# Fitting a minibinder to a glutaredoxin surface

How can a small helical protein cover oily side chains while satisfying the charged groups and exposed backbone between them? That is the problem at this site on a Bacillota glutaredoxin, where tyrosines, prolines and aliphatic residues lie beside carboxylates. All structures and outcomes here come from a prediction model, and no binding has been measured.

Target sequence: MKKITAFYLTGCPYCANAKKALKDLIAENPEYGKVEIDWIEETQHPDLVAGHQYYYDPSMFDGFHKLYEAQPGESFEETKANVRRVLDYALKY

Starting binder: NQEEEEEEKEAEILEAILEIIEEYPDEDPSFYQVIFLILIKKAGLSPEITYIAREIFPEILIEVERRRAEQQAQ

The predicted pose of the binder on its target:
Amino acid sequence: MKKITAFYLTGCPYCANAKKALKDLIAENPEYGKVEIDWIEETQHPDLVAGHQYYYDPSMFDGFHKLYEAQPGESFEETKANVRRVLDYALKY
Amino acid sequence: NQEEEEEEKEAEILEAILEIIEEYPDEDPSFYQVIFLILIKKAGLSPEITYIAREIFPEILIEVERRRAEQQAQ
Repeated sequence: MKKITAFYLTGCPYCANAKKALKDLIAENPEYGKVEIDWIEETQHPDLVAGHQYYYDPSMFDGFHKLYEAQPGESFEETKANVRRVLDYALKY
Repeated sequence: NQEEEEEEKEAEILEAILEIIEEYPDEDPSFYQVIFLILIKKAGLSPEITYIAREIFPEILIEVERRRAEQQAQ
């Protein structure tokens, strides 16, 4: 099972949507609750951002491998589908 | 006022990043991003102003990558 690193920013609505989607997904399938996600606030830990290639928040990684990056205009349902794919990945490997 | 002071700091941070890119144009994009985030942290901006700056900053990185791709194709 892979540990996920998720970079986010306080005040970012896409970050709030991803966290809500995660909560909803775990409620729908408790197996998703087994996935460890380390949520890192960018401005509090800029040193931890180093070497991670992304533009938008939130972005989710396995090590330095980007699994998901929110895009401007992304709907909640698109965010939820993307977060589900990250969780499925983490459970599979 | 406080909001105007923070907006001025935001503009200064974005200008500083542009200057760093001009002086050190061959760095990894995450290098500029780490510096941007350090400057935001030190400035102590409100979440609202921070998010505004964070929405603008990716346009800078995208332009850097576009210029590099264009140069490599020549």

Each variant is compared with the parent, meaning the best design so far. Replacements are always in the binder, whose second and third helices supply most of the contacts.

## Contacts around target E42 and T43

Binder R54, in helix 3, forms salt bridges with target E42 and D57, hydrogen-bonds to the backbone of Y55 and rests against L9. Does R54Y make binding tighter, looser or the same? Much looser, by prediction, with no reliable pose. Tyrosine has no positive charge to offer the two carboxylates, which probably explains the loss.

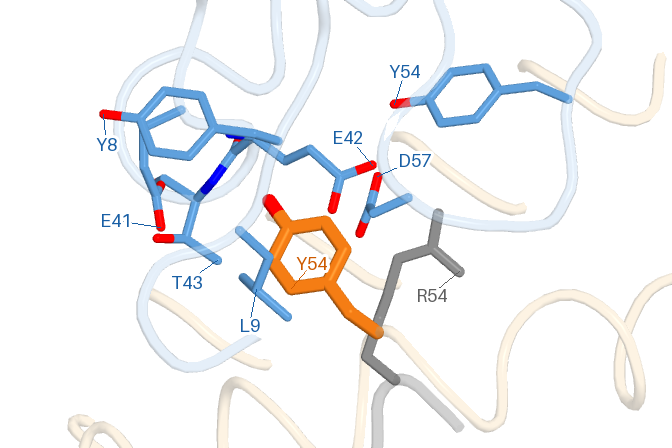
R54Y is overlaid on the parent's pose near target L9, E42 and D57, with the old side chain gray, the new one orange and target residues blue. Throughout, dashed lines are the polar contacts of just the one model drawn; a bond that most other predictions lack is treated as absent in the text.

Binder I40, in helix 2, leans on target T43. Does I40V weaken the hold? No, the predicted hold is about the same, and the parent stays. Valine only grazes T43, suggesting that this contact contributes little.

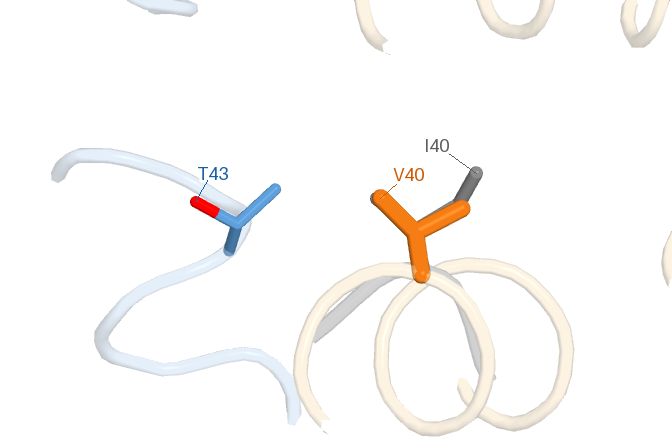
I40V is shown beside target T43.

Binder L37, also in helix 2, sits against target E42, P46 and V49. Is L37K harmful or helpful? Very harmful, apparently, as the model cannot place the binder with confidence. Although E42 is nearby, lysine likely brings charge into a space suited to a compact hydrocarbon.

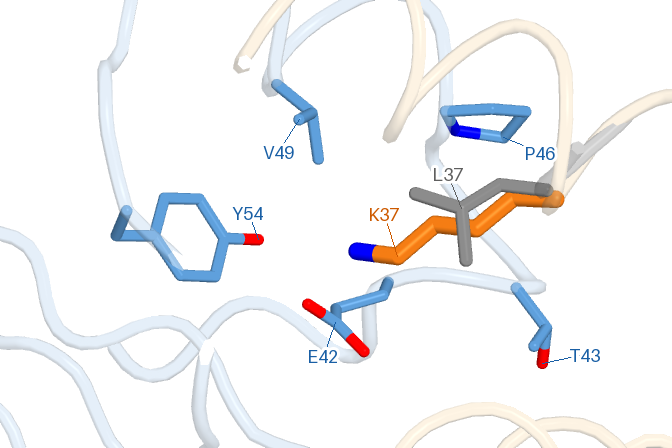
L37K is overlaid on the parent's pose near target E42, P46 and V49.

## The target loop from G51 to Y56

Binder S30, early in helix 2, hydrogen-bonds to the backbone of target G51. Is the binder improved by S30L? It appears not; predicted binding worsens greatly. Leucine touches target H52 and Q53 but cannot make serine's bond, and binder Q33 and V34 lose contact with target V49. New contacts elsewhere evidently do not compensate.

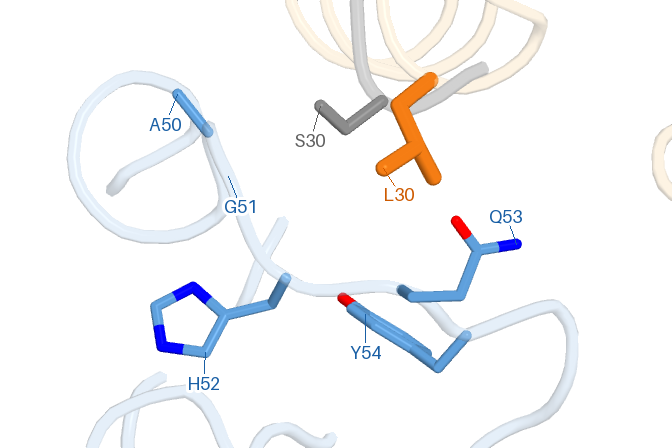
S30L is shown with target G51, H52 and Q53.

Binder I62, in helix 3, lies against target Y55. What is the impact of I62M? Predicted binding strength is essentially unaffected, so the parent stays. Methionine reaches both target Y55 and Y56, but the extra contact brings no evident benefit.

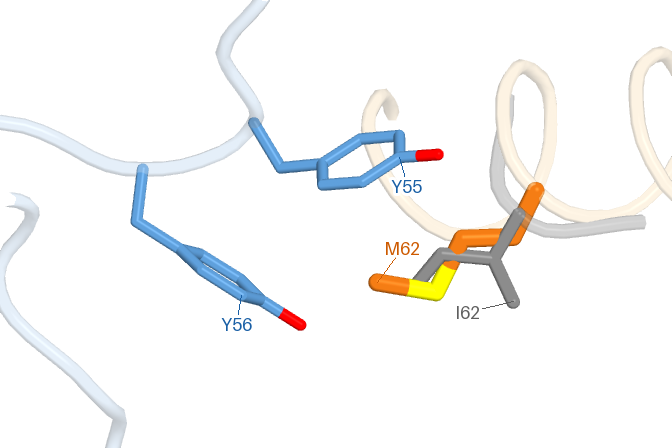
I62M is shown with target Y55 and Y56.

Can S30T be ordered without fear of losing binding, given serine's bond to target G51? No, binding is expected to drop. Threonine rests on target Q53 and misses the backbone bond despite keeping a hydroxyl. Its branching methyl group may prevent the necessary orientation.

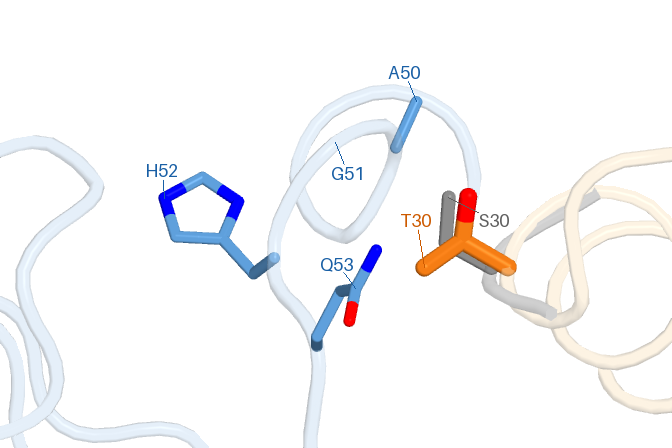
S30T is shown with target G51 and Q53.

Binder L61, in helix 3, covers part of target Y55. What is the verdict on L61S? Predicted binding is far looser. Serine makes no lasting target contact, and binder I40 and K41 lose contacts too. Leucine's nonpolar bulk probably helps seat the whole binder.

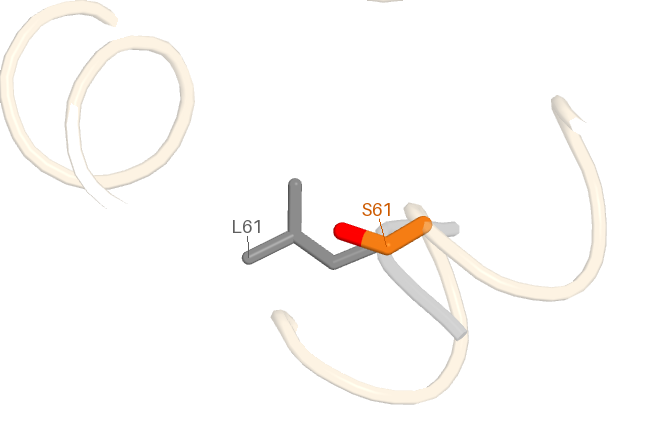
L61S is shown with the old binder overlaid on the new pose and no target residue close enough to draw.

## Across helices 2 and 3

Binder S30 bonds to target G51, while P47, T50 and I62 touch target T10, L9 and Y55, respectively. Does S30L/P47L/T50N/I62Y reduce the hold? Yes, the predicted hold falls sharply, and no dependable pose emerges. S30L is damaging alone and could be enough, so the other three replacements cannot be judged.

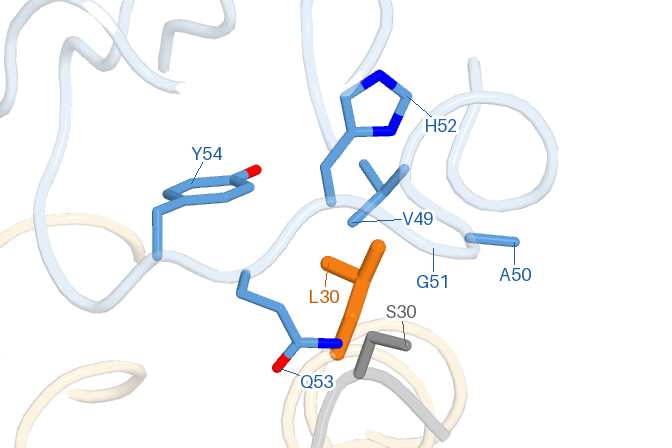
S30L from this variant is overlaid on the parent's pose near target G51, H52 and Q53.

Binder V34 contacts target V49 and A50, L37 meets target E42, P46 and V49, and P47 and T50 touch target T10 and L9. Does V34I/L37D/P47A/T50R help or harm? It harms greatly in the prediction, leaving the pose uncertain. Aspartate at 37 is a plausible cause, since it trades hydrocarbon for negative charge beside target E42, but nothing isolates it.

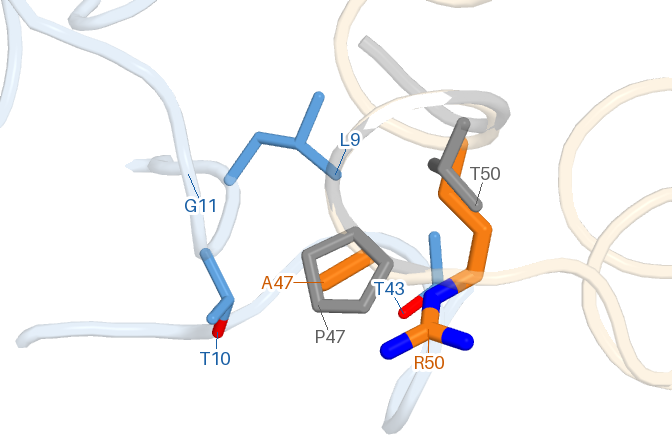
T50R and P47A are overlaid on the parent's pose near target L9, T10 and G11.

Does L37Y improve on leucine's fit against target E42, P46 and V49? Apparently not; modelled binding is much worse, again without a trustworthy pose. The ring is probably too bulky. Together with lysine, it suggests that this space selects for shape as well as nonpolar character.

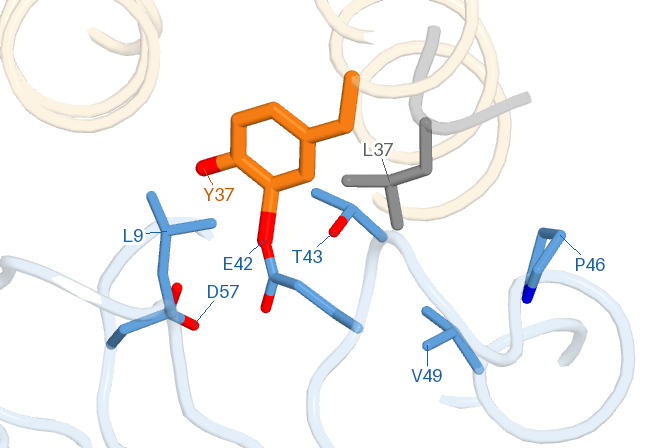
L37Y is shown near target E42, T43, P46 and V49.

Binder Y51, in helix 3, rests on target C12 and P13. How does Y51H affect binding strength? The predicted strength decreases. Histidine keeps C12 but loses P13, while binder P47 and T50 lose their target contacts. A smaller, more polar ring probably covers this patch less well.

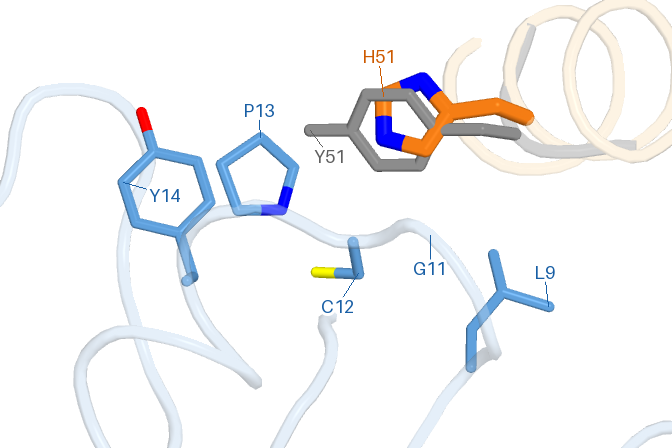
Y51H is shown with target C12, P13 and Y14.

Binder D28, in a loop, hydrogen-bonds to target Q53, and L37 fills the space by target V49. Binder K41 touches target T43 and P46 and bonds to the Q44 backbone, while P58 lies on target Y55 and Y56. Is D28K/L37W/K41E/P58S safe to order? No, binding likely drops steeply, and the model finds no convincing pose. Tryptophan at 37 may overcrowd the site, though the two charge reversals and the serine cannot be cleared.

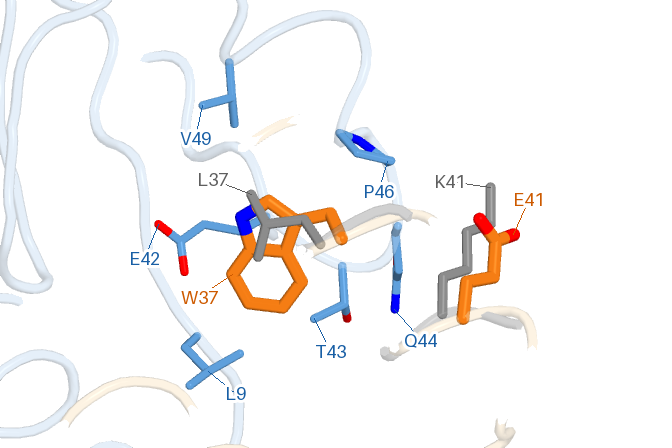
L37W and K41E are overlaid on the parent's pose near target E42, T43, Q44 and P46.

Binder V34 sits on target V49 and A50. Is binding tighter, looser or unchanged with V34I alone? Looser, the model predicts. Isoleucine keeps only A50, and the bond from binder S30 to target G51 disappears. One extra carbon may be enough to displace helix 2.

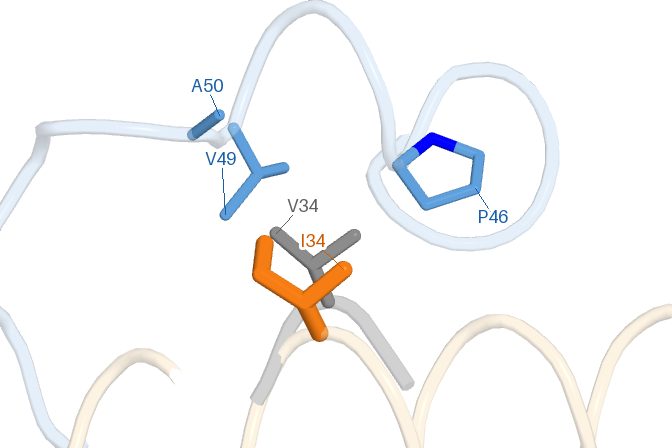
V34I is shown with target P46, V49 and A50.

## The target's tyrosines and their neighbors

Binder P58 lies within helix 3, against target Y55 and Y56. Does P58G loosen the hold? No, the predicted hold becomes firmer, and this variant becomes the parent. Glycine scarcely reaches either tyrosine. Elsewhere, binder S30, V34 and Y51 gain contacts with target A50, P46 and G11, while a few others are lost. The contacts do not clearly explain the gain; removing proline may relieve helix strain or let the binder settle differently.

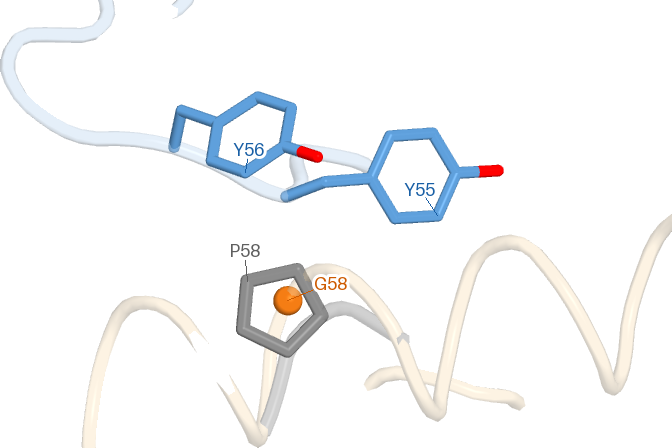
P58G is shown with target Y55 and Y56.

In this parent, binder Y51 touches target L9, G11, C12, P13 and Y14. Is Y51F harmful or helpful? Neither, according to the prediction, and the parent is kept. Phenylalanine retains all but G11, so the ring seems to matter more than the hydroxyl.

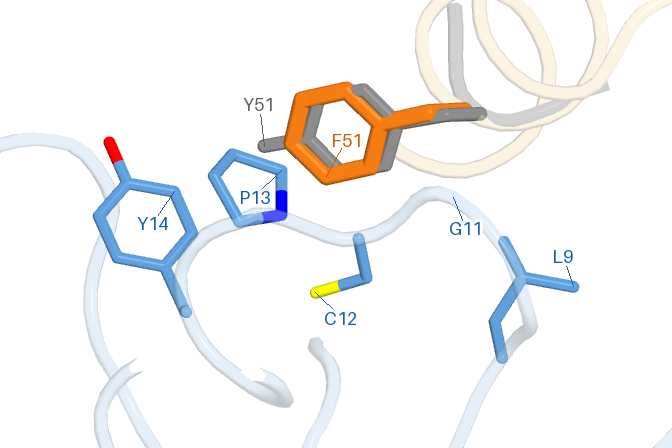
Y51F is shown with target L9, G11, C12, P13 and Y14.

Binder L61 still rests on target Y55. Does L61Y make a better binder? It appears not; predicted binding worsens markedly. Tyrosine keeps that contact, but binder Q33 loses a hydrogen bond to target Y54, and L37 leaves target P46. With serine also unfavorable, the position seems to need a medium-sized nonpolar group.

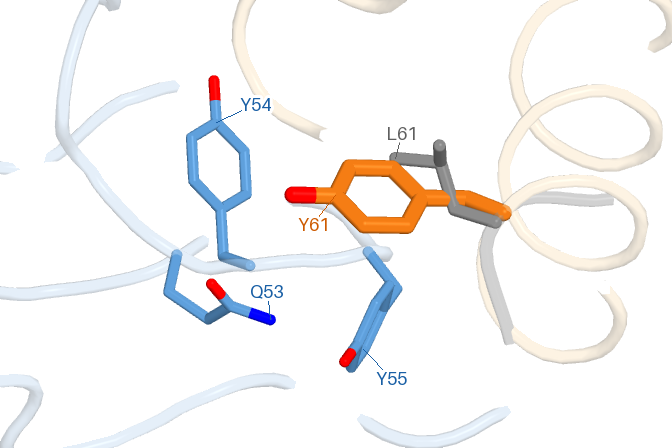
L61Y is shown with target Q53, Y54 and Y55.

Binder S30 meets target A50 and G51, R54 pairs with target E42 and D57, I62 touches target Y55 and Y56, and E65 touches Y55. What does S30Q/R54Q/I62V/E65T do to binding strength? The computed strength decreases greatly, and the pose is unresolved. Losing arginine's charge is a likely contributor, as with R54Y, although the other replacements may share the blame.

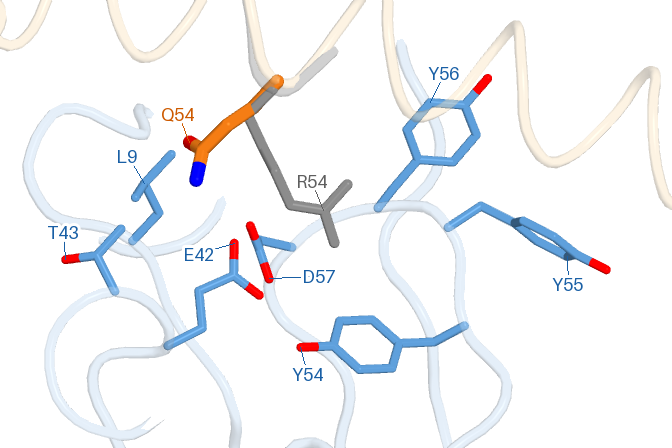
R54Q from this variant is overlaid on the parent's pose near target E42, Y55 and D57.

Binder S30 meets target A50 and G51, and Q33 lies on target V49 and Y54, hydrogen-bonding to the latter. Binder Y51 covers the patch around target P13, and I62 touches target Y55 and Y56. Can S30D/Q33L/Y51F/I62K be ordered without losing binding? Yes, binding is predicted to improve, and this becomes the parent, with G58 retained.

Binder D30 keeps the bond to target G51 and adds bonds to Q53, a plausible advantage of a short side chain that accepts hydrogen bonds. Binder L33 offers hydrocarbon to target V49 and Y54, F51 still covers target P13, and K62 lies along target Y55 and Y56. Y51F is neutral alone, and none of the other three can be credited individually.

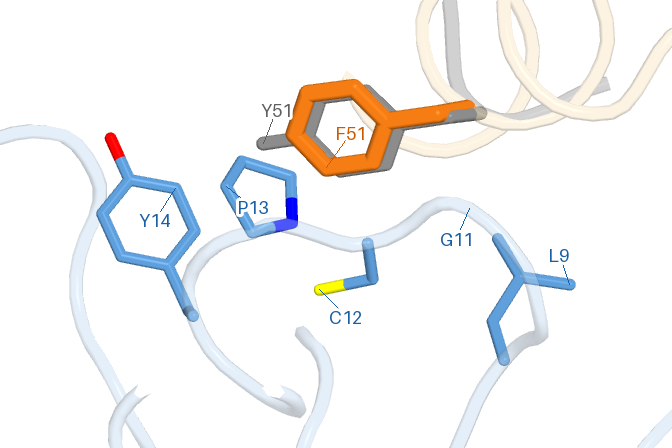
Y51F from this variant is shown with target L9, C12, P13 and Y14.

Binder D28 now only brushes target Q53, and E55 grazes target Y14, Y56 and P72. Binder E59 touches and hydrogen-bonds to target Y56, while L61 rests on target Y55. What is the verdict on D28G/E55R/E59K/L61F? Predicted binding is looser, and the parent stands. Binder R55 makes fuller contact and F61 stays on target Y55, but G28 has no stable partner, K59 lacks the bond to target Y56, and D30 loses its bonds to target Q53. The lost bonds or the ring at 61 could be responsible.

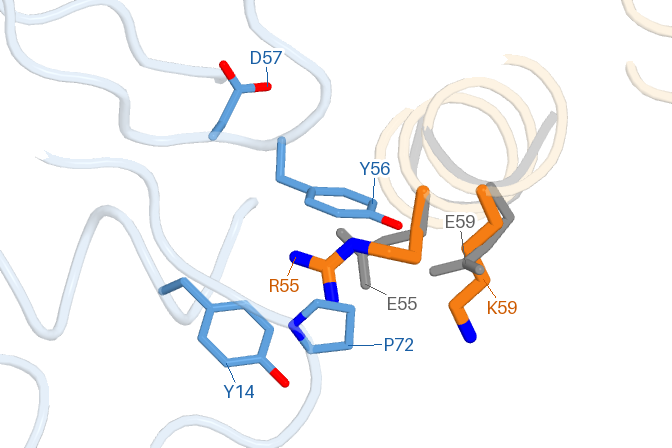
E55R and E59K are shown with target Y14, Y56, D57 and P72.

## The whole interface

The best design is S30D/Q33L/Y51F/P58G/I62K, which has a confidently modelled interface and is predicted to bind better than the start.

Final binder: NQEEEEEEKEAEILEAILEIIEEYPDEDPDFYLVIFLILIKKAGLSPEITFIAREIFGEILKEVERRRAEQQAQ

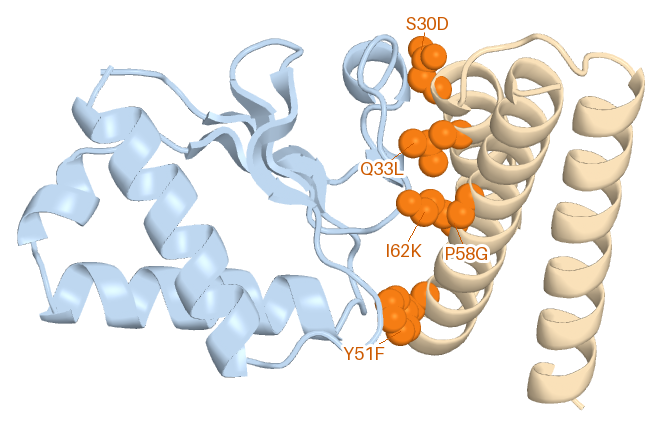
The final complex shows the target in pale blue, the binder in pale orange and side chains that differ from the start as orange spheres.

The predictions favor a binder with arginine at 54 to pair with target E42 and D57, leucine at 37 beside target V49, and leucine at 61 against target Y55. They favor a small valine at 34 and phenylalanine or tyrosine at 51, over target C12 and P13. Position 30 does best with a short polar group that bonds to the target G51 backbone: serine, or aspartate in combination with L33, F51 and K62. Glycine is preferred to proline at 58, while 40 and 62 tolerate some change.

The predictions argue against removing the charge at 54, putting charge or a large ring at 37, using serine or tyrosine at 61, or placing histidine at 51. Even small additions, such as threonine at 30 or isoleucine at 34, are disfavored, probably because this surface leaves little room to adjust.